Designing a nanobody against eukaryotic translation initiation factor 5A

The target, eukaryotic translation initiation factor 5A: MTDSEEHHFESKADAGASKTYPQQAGTVRKNGYIVIKGRPCKVVEVSTSKTGKHGHAKCHFVGIDIFTGKKYDDIVPSSHNCDVPHVNRTDYQLIDISEDGFVSLLTENGNTKDDLRLPTDDSLLTQIKDGFAEGKDLVVSVMSAMGEEQICALKDIGPK

The starting nanobody, numbered sequentially rather than by an antibody scheme: QVQLVESGGGLVQAGDSLRVSCAGSGFGFKYLNMGWFRQAPGKEREFVASIDDDGRTKYADSVRGRFTISRDNAESMMYLQMNSLKPEDTAVYYCAASFDSEFFKDGGFWRVYWGQGTQVTVSS

Computed backbone of the complex, before any changes:
Amino acid sequence: MTDSEEHHFESKADAGASKTYPQQAGTVRKNGYIVIKGRPCKVVEVSTSKTGKHGHAKCHFVGIDIFTGKKYDDIVPSSHNCDVPHVNRTDYQLIDISEDGFVSLLTENGNTKDDLRLPTDDSLLTQIKDGFAEGKDLVVSVMSAMGEEQICALKDIGPK
Amino acid sequence: QVQLVESGGGLVQAGDSLRVSCAGSGFGFKYLNMGWFRQAPGKEREFVASIDDDGRTKYADSVRGRFTISRDNAESMMYLQMNSLKPEDTAVYYCAASFDSEFFKDGGFWRVYWGQGTQVTVSS
Repeated sequence: MTDSEEHHFESKADAGASKTYPQQAGTVRKNGYIVIKGRPCKVVEVSTSKTGKHGHAKCHFVGIDIFTGKKYDDIVPSSHNCDVPHVNRTDYQLIDISEDGFVSLLTENGNTKDDLRLPTDDSLLTQIKDGFAEGKDLVVSVMSAMGEEQICALKDIGPK
Repeated sequence: QVQLVESGGGLVQAGDSLRVSCAGSGFGFKYLNMGWFRQAPGKEREFVASIDDDGRTKYADSVRGRFTISRDNAESMMYLQMNSLKPEDTAVYYCAASFDSEFFKDGGFWRVYWGQGTQVTVSS
């Protein structure tokens, strides 16, 4: 990865945080991740253009917020750094759903994680509730980035 | 928010053809990677076919050569043309979509949108 001409102190100071790391915009590819307007986004489109004969290349990114599904876009000179979020996915067994909509998840260490709500997406919510009521062994995926986490998928909906 | 609605299921005889459709709503249909899954009673849900946002397709071995997946981004539609149907194809067919291009593999993704399913029954 190549540093930009304008990158040195500000990028290194920010890159020390556990939430994001710097990457030259020109190296960010479709299906990668990028922070746009403070949001962790999956890149769904990248295009490059130059301004005039002597202009510098610019990258136009279209990203989808991994938590809200909203579209964002940004234009960054290809030689500049942008922030890339650390995006993690962790699978958990679903052991309980409380009356107030919180879930109890079994971690790899045998501990219980119980600080997440059921997702707000109707299709996913219904699949989780129906599968749990049927007594199925459910695995949910939890996505985390930049201090947020959310149930994003139901990995296995099989008979018990 | 992406919503998916299947249609076109029904009862047909072995050897017949049937087309099921998936209508998408919400912003960003052209960026979705999409696919069809099916589930027969007492069996696990299985992958049938996928079409990515660039139009590249993949098929399960059990349907290759008989089924064709396609999409129409202008109409926000995805289709599954099922030819030479067999009783073994009897299942509820679900459309699914994700911005994750690998959502149909080991489930390594962040969000998958699912339809409610359409029943396909193939009698002998």

All structures and binding effects described here are computed; none has been measured.

1. The first candidate makes Ser101→Asp in CDR3, where the serine just grazes target Asn31 and Lys42. In this variant, predicted recognition of the target is better. The aspartate packs against Asn31, hydrogen-bonds to it and forms a salt bridge with Lys42, so a charge matched to the lysine probably explains the gain. Elsewhere, binder Arg111 trades a hydrogen bond to target Gln150 for a salt bridge with Asp121. Asp101 is carried forward.

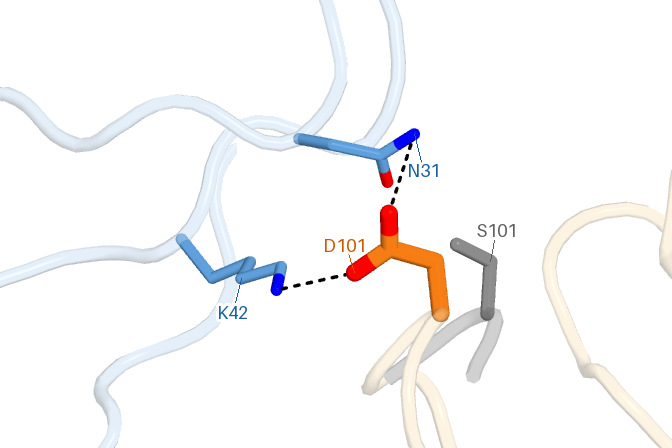
Ser101→Asp beside target Asn31 and Lys42, with the old side chain gray, the new one orange and target residues blue. Dashes in these pictures mark polar contacts in a single prediction; the text follows the consensus of the predictions, so the two can differ.

2. Next come Asp53→Gly and Asp54→Glu in CDR2, with Gly107→Glu in CDR3. Both aspartates pair with target Lys30, and the glycine brushes Lys155. Introducing these substitutions is expected to lower binding sharply. Glu54 keeps its salt bridge and Glu107 still only brushes Lys155, but Gly53 makes no stable contact, and binder Asp101 loses target Lys42. Removing a carboxylate from Lys30 is a plausible cause, though not an isolated one.

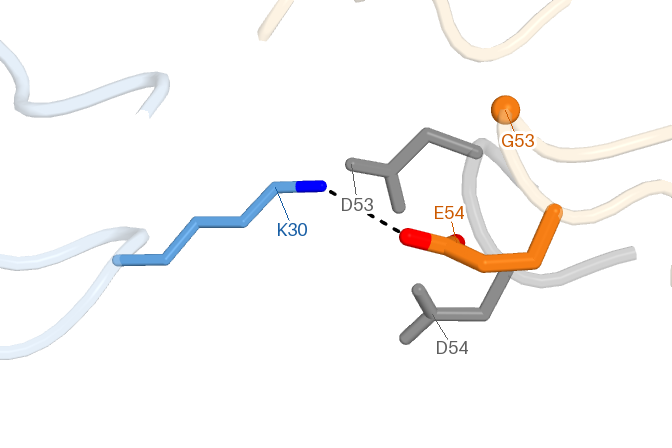
Asp54→Glu and Asp53→Gly beside target Lys30.

3. Phe99→Tyr adds a hydroxyl to a CDR3 ring that rests on target Val44 and Ile64. The modelled effect on binding is a probable wash. Tyrosine keeps the Ile64 contact, loses Val44 and gains no hydrogen bond, suggesting that either ring serves in this pose. Phe99 stays.

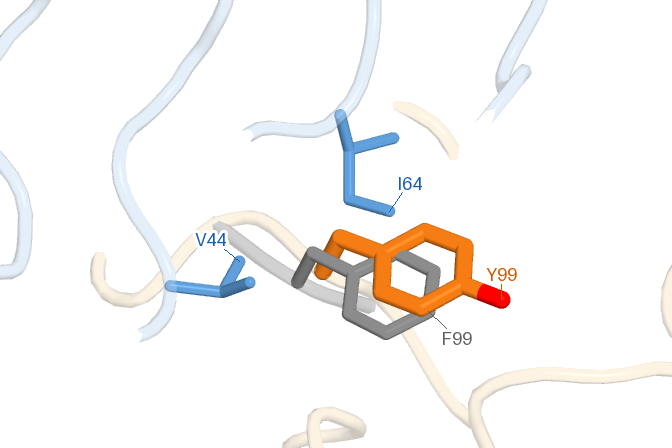
Phe99→Tyr with target Val44 and Ile64.

4. Phe99→Lys replaces that same ring on target Val44 and Ile64 with a flexible, charged chain. At a glance, the prediction is that this hurts binding badly. The complex cannot be placed reliably, so there are no new contacts to read. A hydrophobic patch near target Lys42 is presumably a poor home for a positive charge.

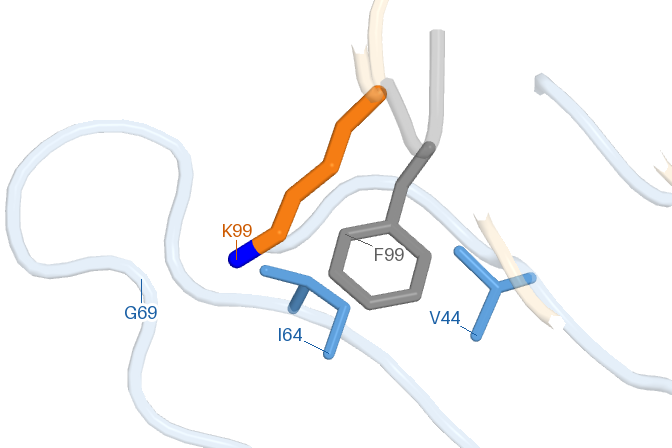
Phe99→Lys with target Val44, Ile64 and Gly69.

5. This candidate combines Gly28→Asp in CDR1 with Phe99→Tyr and Phe109→Asn in CDR3. The glycine has no lasting contact, Phe99 lies on target Val44 and Ile64, and Phe109 skims Arg89, Cys152 and Ala153. The computed association is favored over that of the best design so far. The pose shifts, and Asp28 packs and pairs with target Lys71, while Tyr99 rests on Ile64 and Asn109 touches only lightly. Since Tyr99 alone was neutral, the new salt bridge is an attractive explanation, but Asn109 or the shift could contribute. All three are kept.

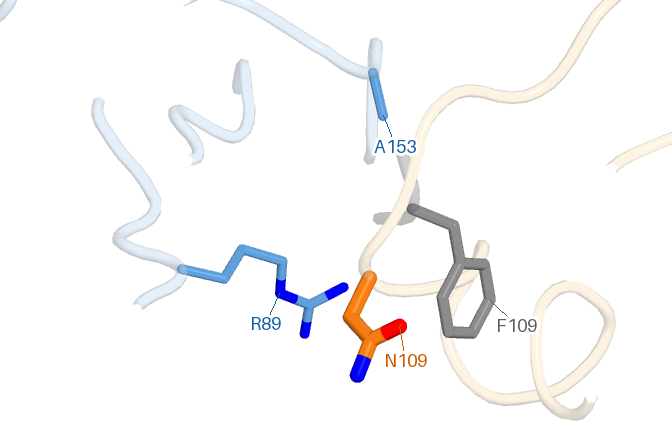
Phe109→Asn near target Arg89 and Ala153.

6. Asp28→Gln and Tyr31→Asp in CDR1 come with Tyr113→Phe in CDR3. Asp28 pairs with target Lys71; Tyr31 lies across Val44, Glu45 and Val62 and hydrogen-bonds to Glu45; Tyr113 grazes Asp121. Set against the best design so far, the variant has far inferior predicted binding. No dependable pose emerges. Giving up a salt bridge and replacing a well-packed ring with an acid next to Glu45 could each be costly.

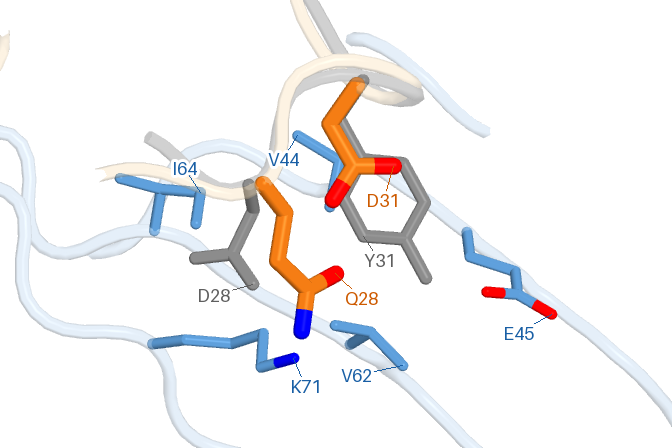
Tyr31→Asp and Asp28→Gln laid onto the earlier design's pose, with target Val44, Glu45, Val62, Ile64 and Lys71.

7. Here the substitutions are Asp53→Phe, Asp106→Ser and Arg111→Val. Asp53 pairs with target Lys30, CDR3's Asp106 brushes Lys155, and Arg111 hydrogen-bonds to Gln150 and the Phe67 backbone. Modelled recognition of the target is much poorer. The placement is too uncertain to interpret, but neither phenylalanine nor valine has the polar groups to replace those side-chain interactions, which may account for the loss.

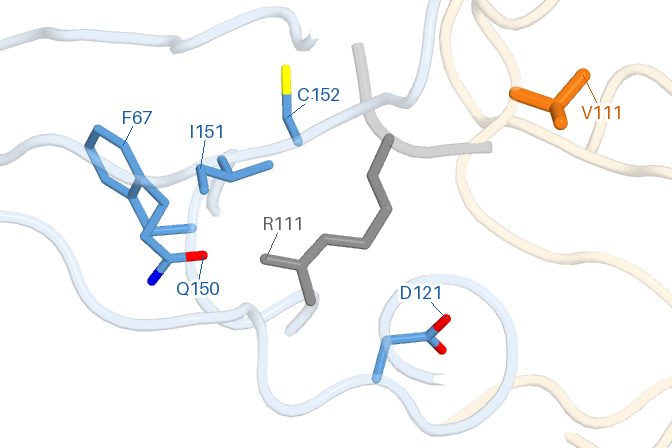
Arg111→Val laid onto the earlier design's pose, with target Phe67, Asp121, Gln150, Ile151 and Cys152.

8. Asp100→Glu lengthens a CDR3 acid that forms a salt bridge with target Lys42. Introducing it is predicted to lower binding. The bridge survives, so the contacts do not explain the drop; perhaps the extra methylene fits less comfortably. Asp100 stays.

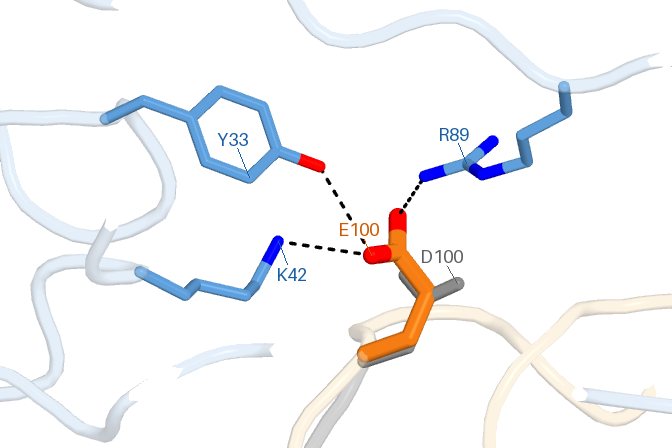
Asp100→Glu with target Tyr33, Lys42 and Arg89.

9. Tyr31→Arg, Asp101→Thr and Asp106→Ser are made together. Tyr31 covers target Val44, Glu45 and Val62, Asp101 engages Asn31 and Lys42, and Asp106 sits at the edge of Lys155. The computed verdict is a probable impairment, and a large one. There is no trustworthy pose. Arginine might in principle pair with Glu45, but losing both the aromatic packing and Asp101's charge likely outweighs that.

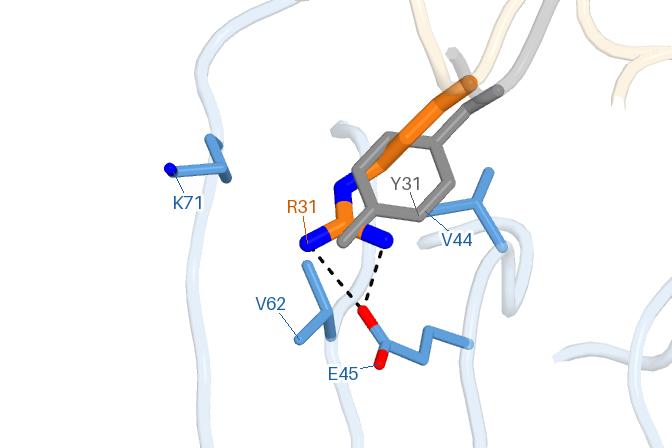
Tyr31→Arg with target Val44, Glu45, Val62 and Lys71.

10. Leu32→Tyr in CDR1 joins Glu102→Asp and Phe103→Ala in CDR3. None of the old residues holds a stable contact with the target. On a quick look at the model, the set seems to help binding greatly. The pose shifts, and Asp102 packs against target Arg89 and forms a salt bridge with it. Tyr32 grazes target Ile64 and Gly69, while Ala103 stays out of contact. Binder Tyr99 now packs on target Lys42 and hydrogen-bonds to the Ile66 backbone, and binder Tyr31 reaches Lys71, although Asp101 loses its hydrogen bond to target Asn31. The gain may reflect both the new charge pair and better seating of the loops. All three substitutions are carried forward.

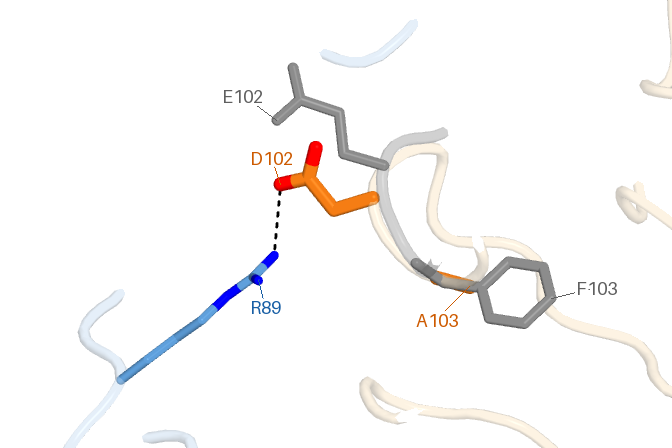
Glu102→Asp and Phe103→Ala near target Arg89.

11. This candidate carries Asp53→Asn, Tyr99→His and Tyr113→Arg. Asp53 pairs with target Lys30, Tyr99 sits against Lys42, Ile64 and Ile66, and Tyr113 rests on Asp121. Predicted association is strongly disfavored relative to the best design so far. Arg113 gains a salt bridge with Asp121, but Asn53 offers Lys30 only a hydrogen bond, and His99 keeps only Ile64, losing the bond to the Ile66 backbone. The new charge pair apparently cannot pay for the weaker CDR2 contact and the smaller ring.

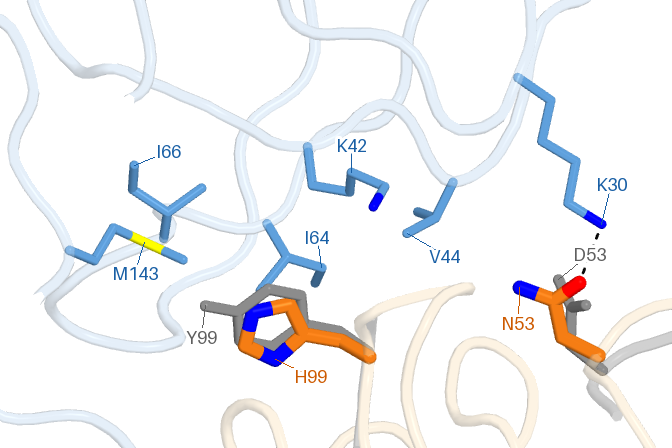
Tyr99→His and Asp53→Asn with target Lys30, Lys42, Val44, Ile64, Ile66 and Met143.

12. Tyr99→Phe removes the hydroxyl from a ring that packs on target Lys42, Ile64 and Ile66 and hydrogen-bonds to the Ile66 backbone. Compared with the best design so far, modelled binding is inferior. The packing remains but the hydrogen bond goes. This fits the earlier tie between these residues: the hydroxyl seems to matter only once the pose gives it a partner. Tyr99 stays.

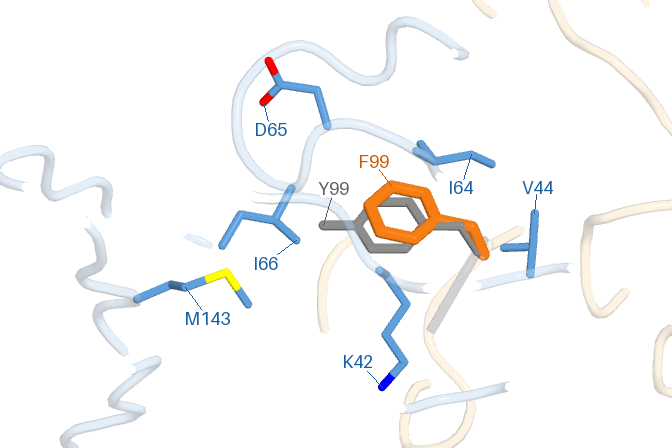
Tyr99→Phe with target Lys42, Val44, Ile64, Asp65, Ile66 and Met143.

13. Asp54→Glu, on its own this time, lengthens an acid paired with target Lys30. Predicted recognition of the target is intact. The salt bridge persists, so charge seems to matter more than length here, and the second candidate's loss more likely came from Gly53 or Glu107. With nothing gained, Asp54 stays.

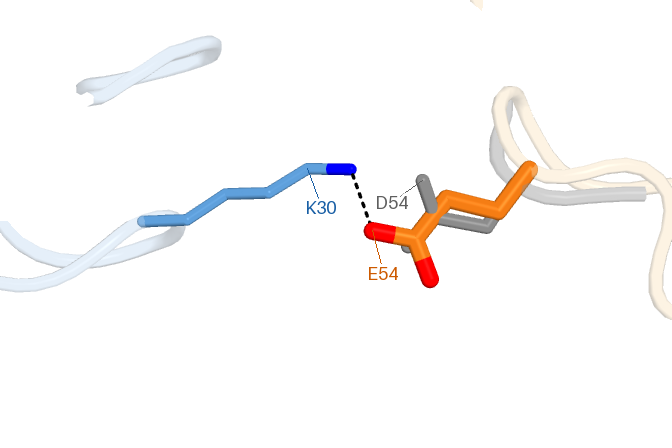
Asp54→Glu beside target Lys30.

14. Asp102→Trp puts a large aromatic where the aspartate packs and pairs with target Arg89. Introducing it is expected to lower binding steeply. Tryptophan can stack on arginine, but here it hardly reaches it. Binder Trp110 also loses target Met143, and binder Arg111 loses its hydrogen bond to the Ile66 backbone. The compact acid probably both matches the charge and helps seat CDR3.

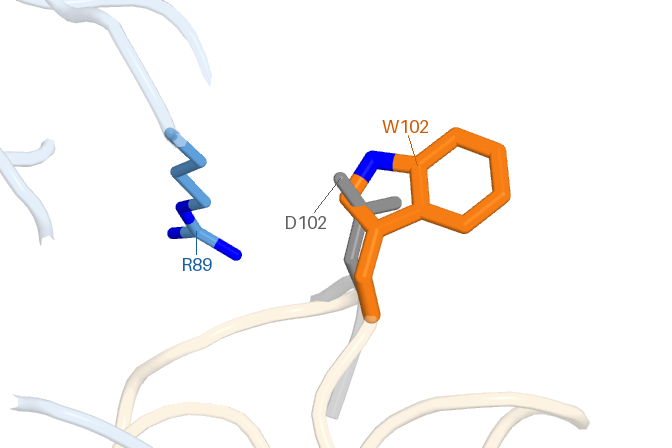
Asp102→Trp beside target Arg89.

15. Asp100→Thr, Asp101→Leu and Asn109→Tyr all fall in CDR3. Asp100 pairs with target Lys42 and Arg89, Asp101 engages Asn31 and Lys42, and Asn109 skims the strand from Cys152 to Lys155. The predicted effect is a probable impairment, and a severe one. In a shifted pose, Thr100 hydrogen-bonds to Lys42, Leu101 packs on Asn31, and Tyr109 packs on Arg89 and Lys155. The salt bridges from binder positions 100, 101 and 102 all vanish, and binder Trp110 leaves target Ser141 and Cys152. Added packing appears a poor substitute for the acidic cluster.

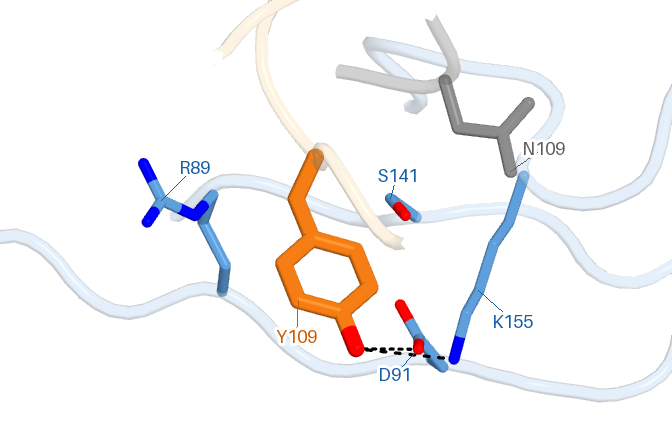
Asn109→Tyr, with the old binder laid onto the new pose, near target Arg89, Asp91, Ser141 and Lys155.

The best design overall is the tenth candidate, which has a confidently modelled interface and is predicted to bind far better than the start. It carries Gly28→Asp, Leu32→Tyr, Phe99→Tyr, Ser101→Asp, Glu102→Asp, Phe103→Ala and Phe109→Asn.

Its sequence: QVQLVESGGGLVQAGDSLRVSCAGSGFDFKYYNMGWFRQAPGKEREFVASIDDDGRTKYADSVRGRFTISRDNAESMMYLQMNSLKPEDTAVYYCAASYDDDAFKDGGNWRVYWGQGTQVTVSS

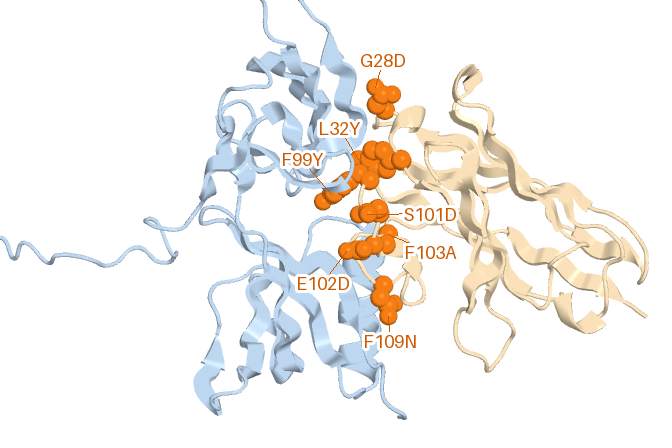
The final complex, with the target pale blue, the binder pale orange and side chains that differ from the start as orange spheres.

Above all, the predictions favor acids facing this target's basic residues. Binder Asp100, Asp101 and Asp102 cluster on target Lys42 and Arg89, binder Asp53 and Asp54 meet Lys30, and binder Asp28 meets Lys71. Glutamate is tolerated at position 54, but position 100 prefers the shorter aspartate.

The hydrophobic surface appears to want aromatics. Binder Tyr31 covers target Val44 and Val62 and bonds to Glu45, while binder Tyr99 covers Ile64 and Ile66, its hydroxyl useful when it reaches the backbone. Binder Trp110, against target Arg89, Ser141, Met143 and Cys152, and binder Arg111, bonding to Gln150 and nearby backbone, also carry the interface, though neither was varied alone.

The predictions argue against lysine at binder position 99 and tryptophan at 102. Less directly, since these changes came in groups, they also disfavor neutralizing the interface acids, putting histidine at 99 or replacing Tyr31 with a charged residue.